Designing a minibinder against an antibiotic biosynthesis monooxygenase

Target sequence: MGDGFRGCARPIHSHDPELGMIRSLLRMKVKPGRERAFAALFEERQIPERAMAIPGCLSVELSIIDAGEILSTALWASPEAYQGWLNSPGRVDDIAALLPLLANVPDAVSPSEICEILLTSSQPVSGD

Starting binder, 64 residues: MSFIERIVEELSRRIKRELIRLARKKGYKEAYKYYQIFKKMKKKKDIFQLEVLLVYLEAMVAER

Predicted complex (target, then binder):
Amino acid sequence: MGDGFRGCARPIHSHDPELGMIRSLLRMKVKPGRERAFAALFEERQIPERAMAIPGCLSVELSIIDAGEILSTALWASPEAYQGWLNSPGRVDDIAALLPLLANVPDAVSPSEICEILLTSSQPVSGD
Amino acid sequence: MSFIERIVEELSRRIKRELIRLARKKGYKEAYKYYQIFKKMKKKKDIFQLEVLLVYLEAMVAER
């Protein structure tokens, strides 16, 4: 049987040549009171803009779930696009810069997830 | 091997390297503590947790 991936989607089989659109979800525990500093550092390092520059990155958001917990999400046209971001220059340095703001390092994050998008709906942009 | 499994394997290789370096620097008992954490994260195939662990270990090895 297939090995399971954590997340909200079904397990991804090995050797699948290409999956469709995927969403990455990173839940991060941040030191209490440091949520705005975390977001400011994220912005200062241009992490969303650098991710969007990766071919196939469709959107990036950073949001607050509640006190001490931040959610970073991104939508990728393909697994290859997401892998491009994971391998991008500067990602290790980004994590290193954020590390002092994370709670409970090295267990600072809730389970991260990679979800295959099975269904989507968006409002078309019509001519005004 | 799936896309996720390939990434986990590469991260695992790098983490094991840092654990050996940590053992040389701070001793076997310290490194074993983080090896146990690594094993749990690897079984879950949690890419971001593995990335955070890798960066954390690199920082510990680089201290002083």

The site on the target combines a helical face, running from Tyr82 to Leu99, with strand residue Leu26 and a loop from Val105 to Ser112. It is largely hydrophobic, with the positive charge of Arg91 among the nonpolar side chains. The starting binder makes most of its contacts through helix 3, with help from helix 1. All structures and effects described here are predictions from a model, untested by experiment.

1. Taken on its own, M41K appears in the model to strongly disfavor binding. Binder Met41, in helix 2, only grazes target Pro106 and Asp107, and with lysine no reliable complex is predicted. So little contact cannot explain the loss; the methionine may support the binder's own fold. The starting sequence remains the working design.

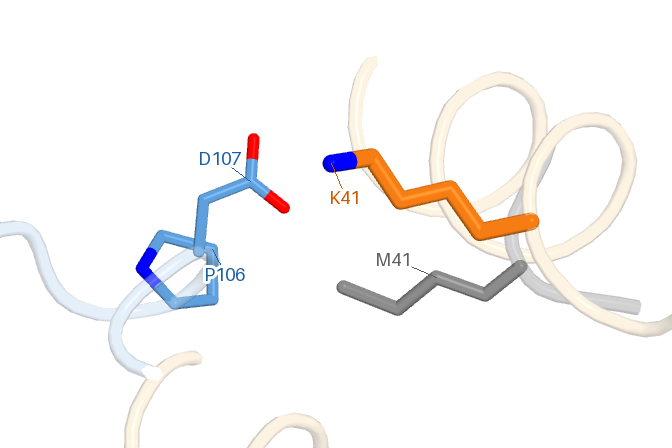
M41K near target Pro106 and Asp107, overlaid on the earlier pose, with the old side chain gray, the new one orange and target residues blue. Throughout, dashed lines are the polar contacts of just the one model drawn; the text follows the consensus of the predictions, so the two can differ.

2. The binder receives Q49M/V52A, and the predicted outcome is a steep decline. In helix 3, Gln49 hydrogen-bonds to the backbone of target Val109, while Val52 brushes target Ile95, Leu99 and Pro106. Methionine lacks glutamine's amide and alanine fills less space, so either could be why no dependable pose emerges.

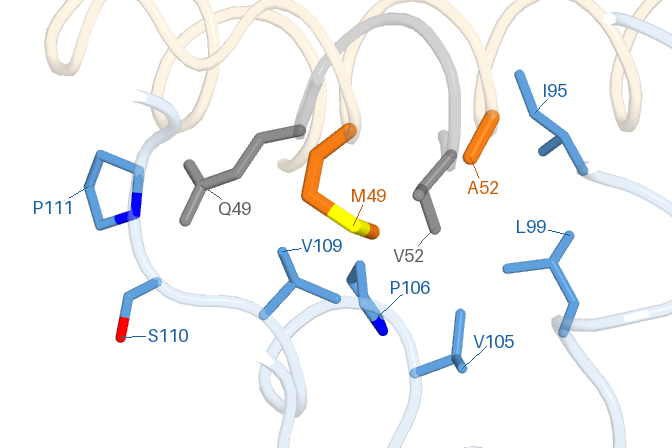
Q49M/V52A with target Ile95, Leu99, Pro106 and Val109.

3. Predicted affinity for the Y34M/D46A variant stays about the same. Methionine rests on target Pro106 as tyrosine did. In the binder's loop, Ala46 gives up aspartate's hydrogen bonds to target Ser112 and meets Pro111 instead, suggesting those bonds are dispensable. Neither replacement is kept.

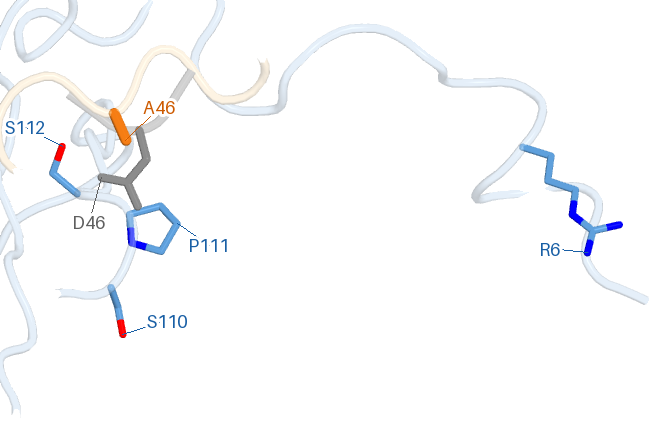
D46A beside target Ser110, Pro111 and Ser112.

4. As for F3L/K44I/I47L, the binder ends up binding about as well as before in the model. The pose shifts, and binder position 3 trades target Pro79 and Tyr82 for Gln83 and Asn87. Binder Ile44 reaches target Pro111, and Leu47 keeps the contact with target Leu86 that binder Ile7 loses. The working design stands.

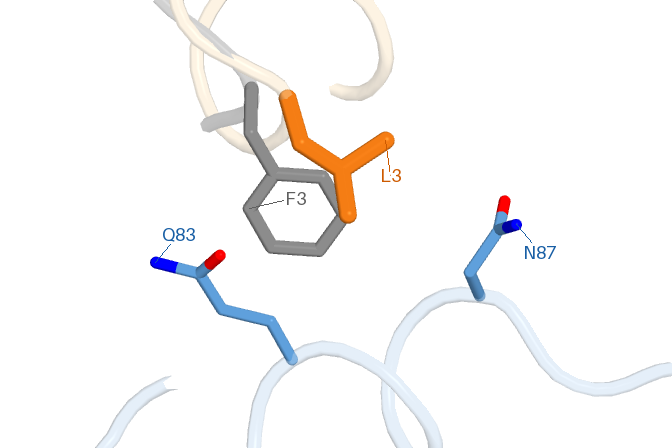
F3L by target Gln83 and Asn87, with the old binder overlaid on the new pose.

5. Following I4H, the binder is expected to hold the target much more tightly. Isoleucine in helix 1 lay against target Ile114; histidine instead packs against target Gln83 and hydrogen-bonds to it, a polar ring suiting an amide. The pose moves, bringing binder Ile7 onto target Asn87 and binder Val52 onto target Ile95, so the benefit may come from the reseating as a whole. This becomes the working design.

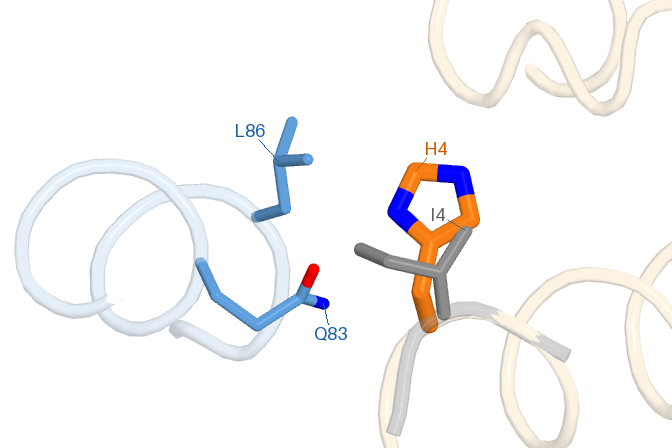
I4H near target Gln83 and Leu86, with the old binder overlaid on the new pose.

6. If the binder is given E51Q, it is predicted to bind far worse. Binder Glu51 forms a salt bridge with target Arg91 and packs against Arg91 and Ile95. Glutamine, similar in size but neutral, hydrogen-bonds to Arg91 and the target's Leu86 backbone, yet loses the bridge and the packing. Hydrogen bonds seem a poor substitute for charge here.

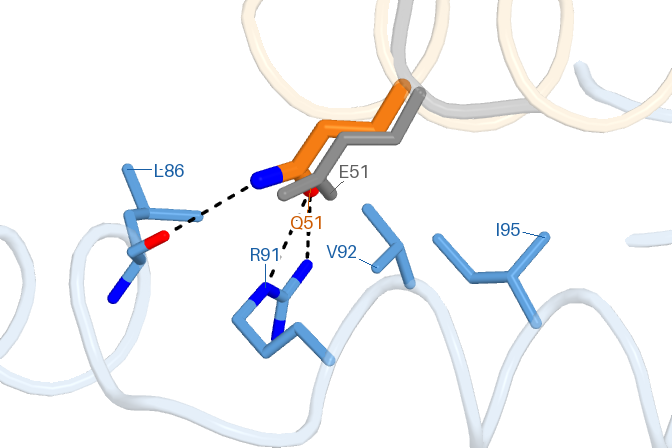
E51Q among target Leu86, Arg91, Val92 and Ile95.

7. Taken together, Q49E/E51K appear to weigh heavily against predicted binding. No trustworthy pose is found. Lysine would confront target Arg91 with a like charge, and glutamate at binder position 49 cannot donate a side-chain hydrogen bond to the target's Val109 backbone. Either could be responsible.

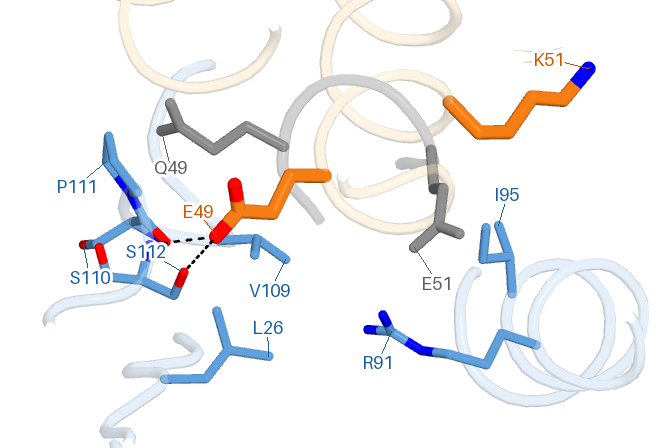
Q49E/E51K with target Arg91, Ile95 and Val109.

8. With I7K/Y34N, the computed outcome is essentially no change, and neither is kept. Binder Lys7 leaves target Asn87 and only skims Leu86, while binder Asn34 lets go of target Pro106. Binder His4 also loses target Gln83, so that hydrogen bond seems not to be essential. New packing, of binder Phe3 on target Leu86 and binder Asp46 on target Pro111, may compensate.

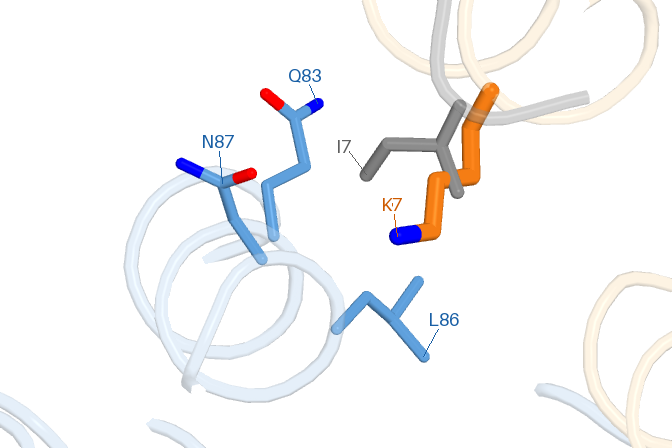
I7K near target Gln83, Leu86 and Asn87.

9. Predicted affinity for the F48E/Q49R/V55A variant holds roughly level. Binder Phe48 sits among target Leu26, Met28, Ile95 and Val109. Glutamate retains only Leu26 of these, but adds contacts that include a hydrogen bond to target Tyr82 and a salt bridge to Arg91. Binder Arg49 preserves the backbone bond to target Val109, and the smaller Ala55 releases target Val92. The working design is unchanged.

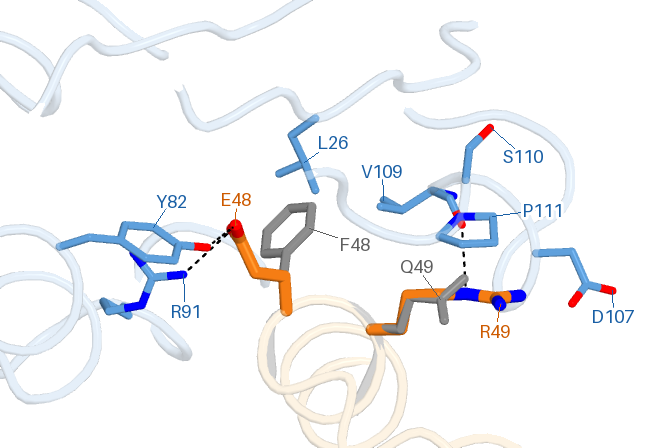
F48E/Q49R with target Leu26, Tyr82, Arg91 and Val109.

10. As for E51I, the modelled binder ends up binding much worse. Isoleucine packs against target Val92 and Ile95 but cannot pair with Arg91, and helix 1 loses contacts with target Gln83 and Asn87. As with glutamine, the missing negative charge is the likeliest cause.

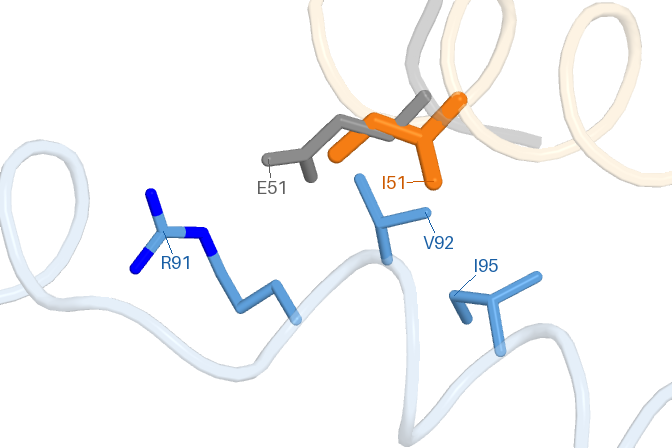
E51I beside target Arg91, Val92 and Ile95.

11. Following F3A/F48E/Y56F, the binder is predicted to bind more tightly. Binder Glu48 again engages target Tyr82 and Arg91, giving the arginine a second acidic partner. Binder Phe56 keeps tyrosine's contacts with target Val105 and Pro106, while Ala3 draws back from target Gln83. The new polar pairing is attractive chemistry, but design 9 had it without a gain, so no single replacement earns the credit. All three enter the working design.

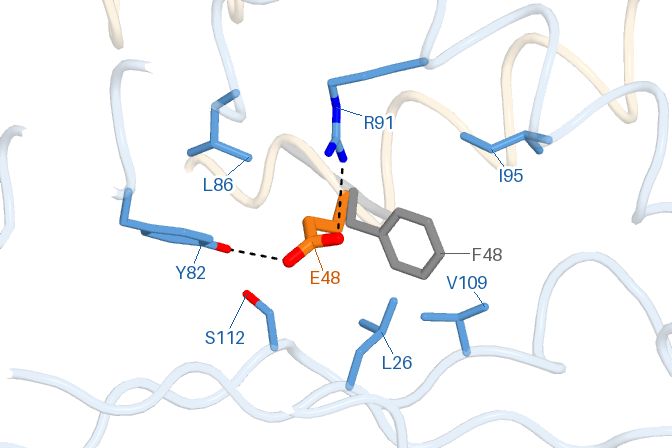
F48E among target Leu26, Tyr82, Leu86 and Arg91.

12. Given I7L/V55A, the binder is predicted to bind better. Binder Leu7 spans target Leu86 and Asn87, where isoleucine reached only Asn87. Binder Ala55 keeps target Ile95 and Ala96 but gives up Leu99 and Val92, and binder Glu51 and Leu54 now settle on Val92. The smaller side chain may let the helices nest more closely, though its effect is not isolated. Both are carried forward.

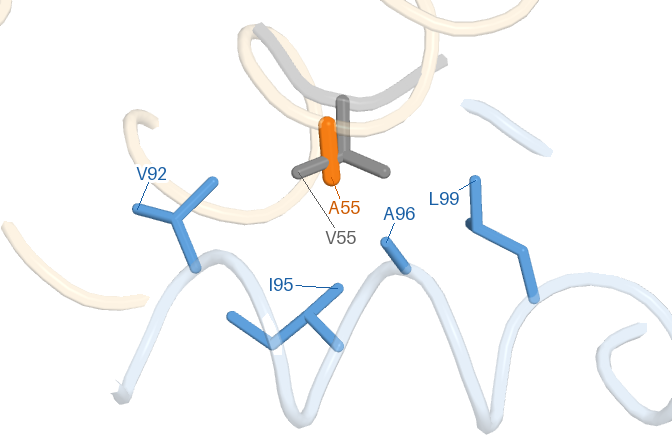
V55A facing target Val92, Ile95, Ala96 and Leu99.

13. Together, L7I/I37K/V52F appear to be binding-neutral in the model. Binder Phe52 extends valine's reach to target Leu26, Met28 and Leu102, binder Lys37 forms a salt bridge with target Asp107, and Ile7 keeps leucine's contacts. The richer interface brings no predicted gain, and none of the three is adopted.

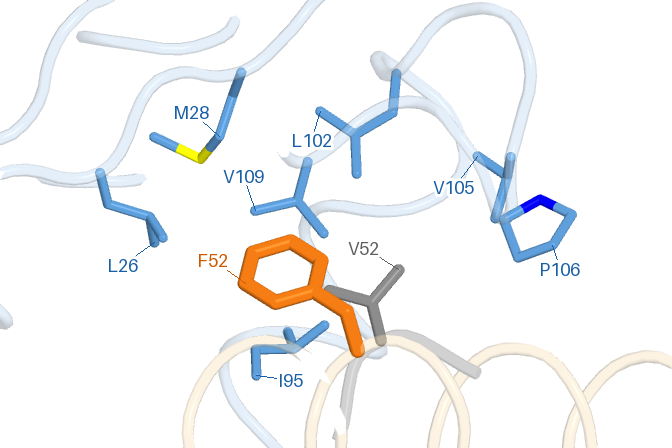
V52F among target Leu26, Met28, Ile95, Leu102 and Val109.

14. The binder receives Y34F/E48F, and the predicted result is a sharp decline. Binder Phe34 still rests on target Pro106. Restoring phenylalanine at binder position 48 keeps packing on target Leu26 but removes the bond to Tyr82 and the bridge to Arg91. Since position 34 tolerated other residues, the lost glutamate is the likelier cause, even though phenylalanine served in earlier designs.

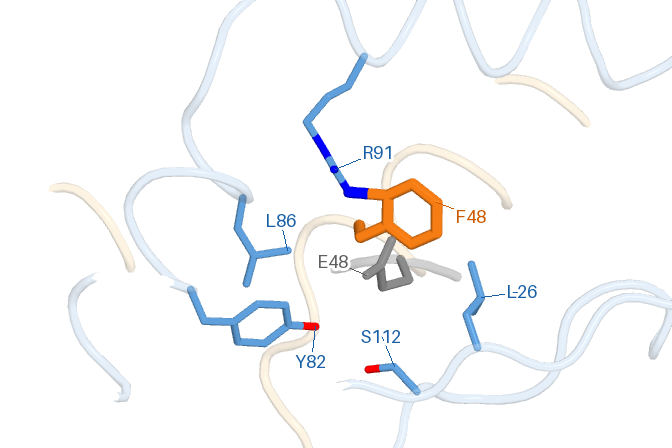
E48F with target Leu26, Tyr82 and Arg91.

15. Predicted affinity for the L7F/V52A/E58D variant drops substantially. The bulkier binder Phe7 makes only glancing contact with target Leu86 and Asn87. Binder Ala52 still meets target Ile95 and Val109, Asp58 loses a faint contact with target Val92, and the pose shifts. V52A also featured in design 2, which casts suspicion on it without isolating it.

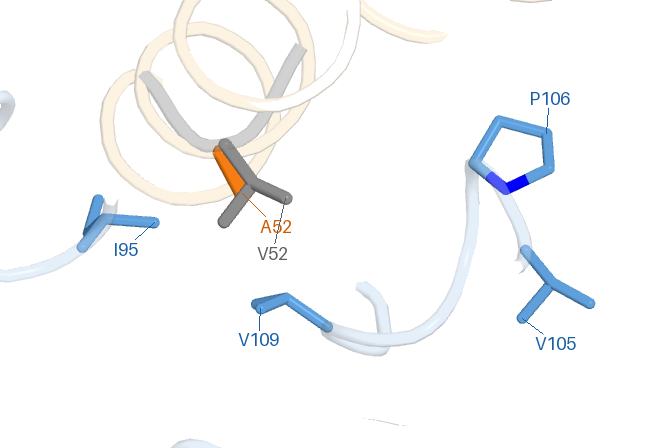
V52A near target Ile95, Pro106 and Val109.

16. As for I47Y/Q49R, the binder ends up with much weaker predicted binding. Binder Tyr47 still touches target Leu86, and Arg49 keeps the backbone bond to target Val109, so the contacts offer little explanation. Design 9 accommodated Arg49, which tentatively points to tyrosine's bulk.

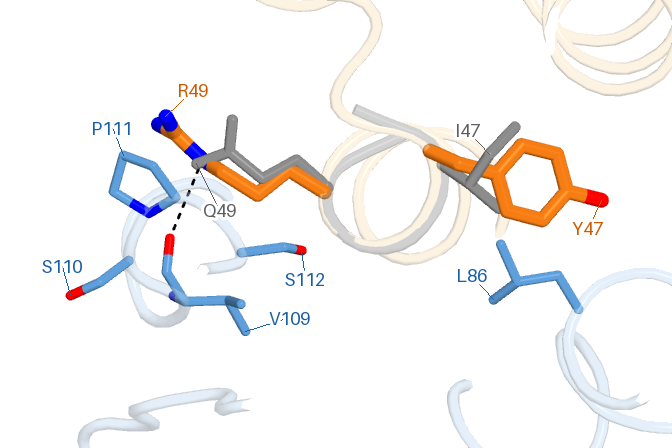
I47Y/Q49R with target Leu86, Val109, Ser110 and Pro111.

17. Following E48R, the binder is expected to bind far less tightly. Arginine keeps contact with target Leu26, but loses the bond to Tyr82 and puts a positive charge beside Arg91, where there was a salt bridge. This lone replacement supports the inference that charge matters at binder position 48.

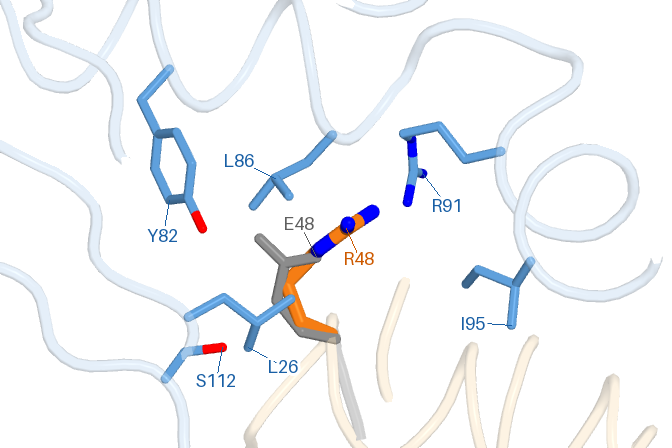
E48R near target Leu26, Tyr82 and Arg91.

18. If given I37L/E51D/L54F, the binder is predicted to bind worse. Binder Asp51 still bridges to target Arg91 but no longer packs against it, and binder Glu48 loses its own bridge. Binder Leu37 and Phe54 repeat their predecessors' contacts. The shorter acid may hold the arginine in a position that suits only one partner.

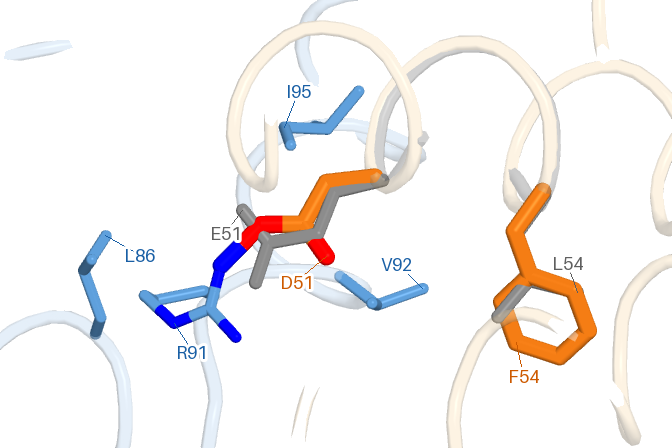
I37L/E51D/L54F, shown at E51D and L54F beside target Arg91, Val92 and Ile95.

19. In combination, I37Y/E51A/L53Y appear strongly unfavorable for modelled binding. Binder Ala51 loses the bridge to target Arg91 and scarcely reaches Ile95, while both tyrosines keep the earlier contacts around target Pro106. The pose shifts, loosening helix 1 from target Gln83 and Leu86. The result fits the other replacements at position 51, though the tyrosines may contribute.

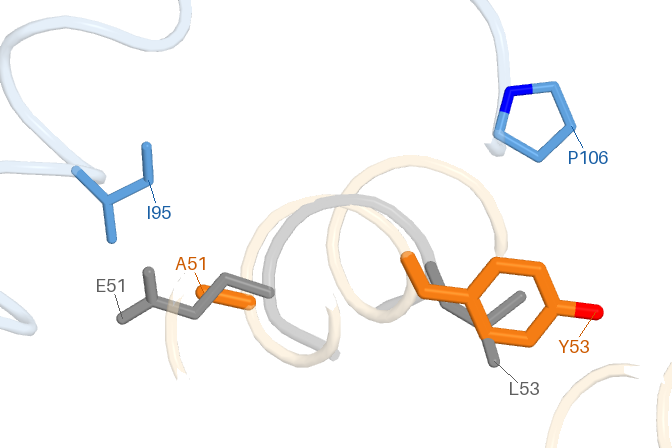
E51A/L53Y by target Ile95 and Pro106, with the old binder overlaid on the new pose.

The best design overall is design 12, which carries F3A/I4H/I7L/F48E/V55A/Y56F. It has a confidently modelled interface and is predicted to bind far better than the starting binder.

Final sequence: MSAHERLVEELSRRIKRELIRLARKKGYKEAYKYYQIFKKMKKKKDIEQLEVLLAFLEAMVAER

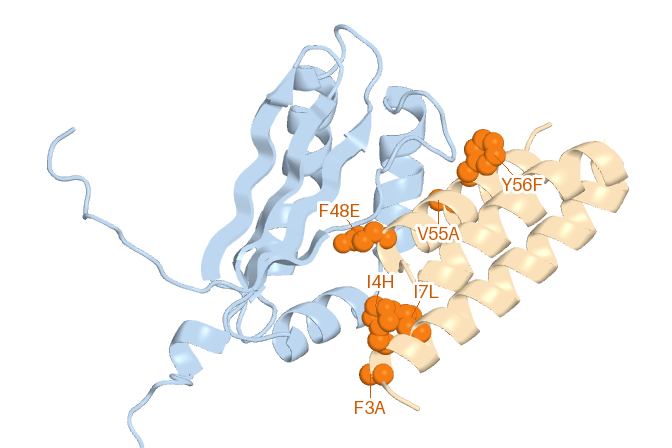
The final complex, with the target pale blue, the binder pale orange and the side chains that differ from the start as orange spheres.

The predictions favor a binder that meets target Arg91 with two glutamates from helix 3. Binder Glu51 has the clearest support, since every design replacing it fares worse in the model, and Glu48 adds a hydrogen bond to target Tyr82. Around this pair, they favor nonpolar packing: binder Ile47 on target Leu86, binder Val52 and a small Ala55 on target Ile95, and binder Leu53 and Phe56 on target Pro106. Binder position 49 appears to need a hydrogen-bond donor for the target's Val109 backbone. In helix 1, the favored residues are His4 against target Gln83 and Leu7 across target Leu86 and Asn87, while positions 34 and 46 look tolerant.

The predictions argue against removing the charge at binder position 51, placing a positive charge near target Arg91, or putting lysine at binder position 41. Less certainly, because they were tried only alongside other replacements, they discourage aspartate at 51, alanine at 52 and aromatic bulk at 7 or 47.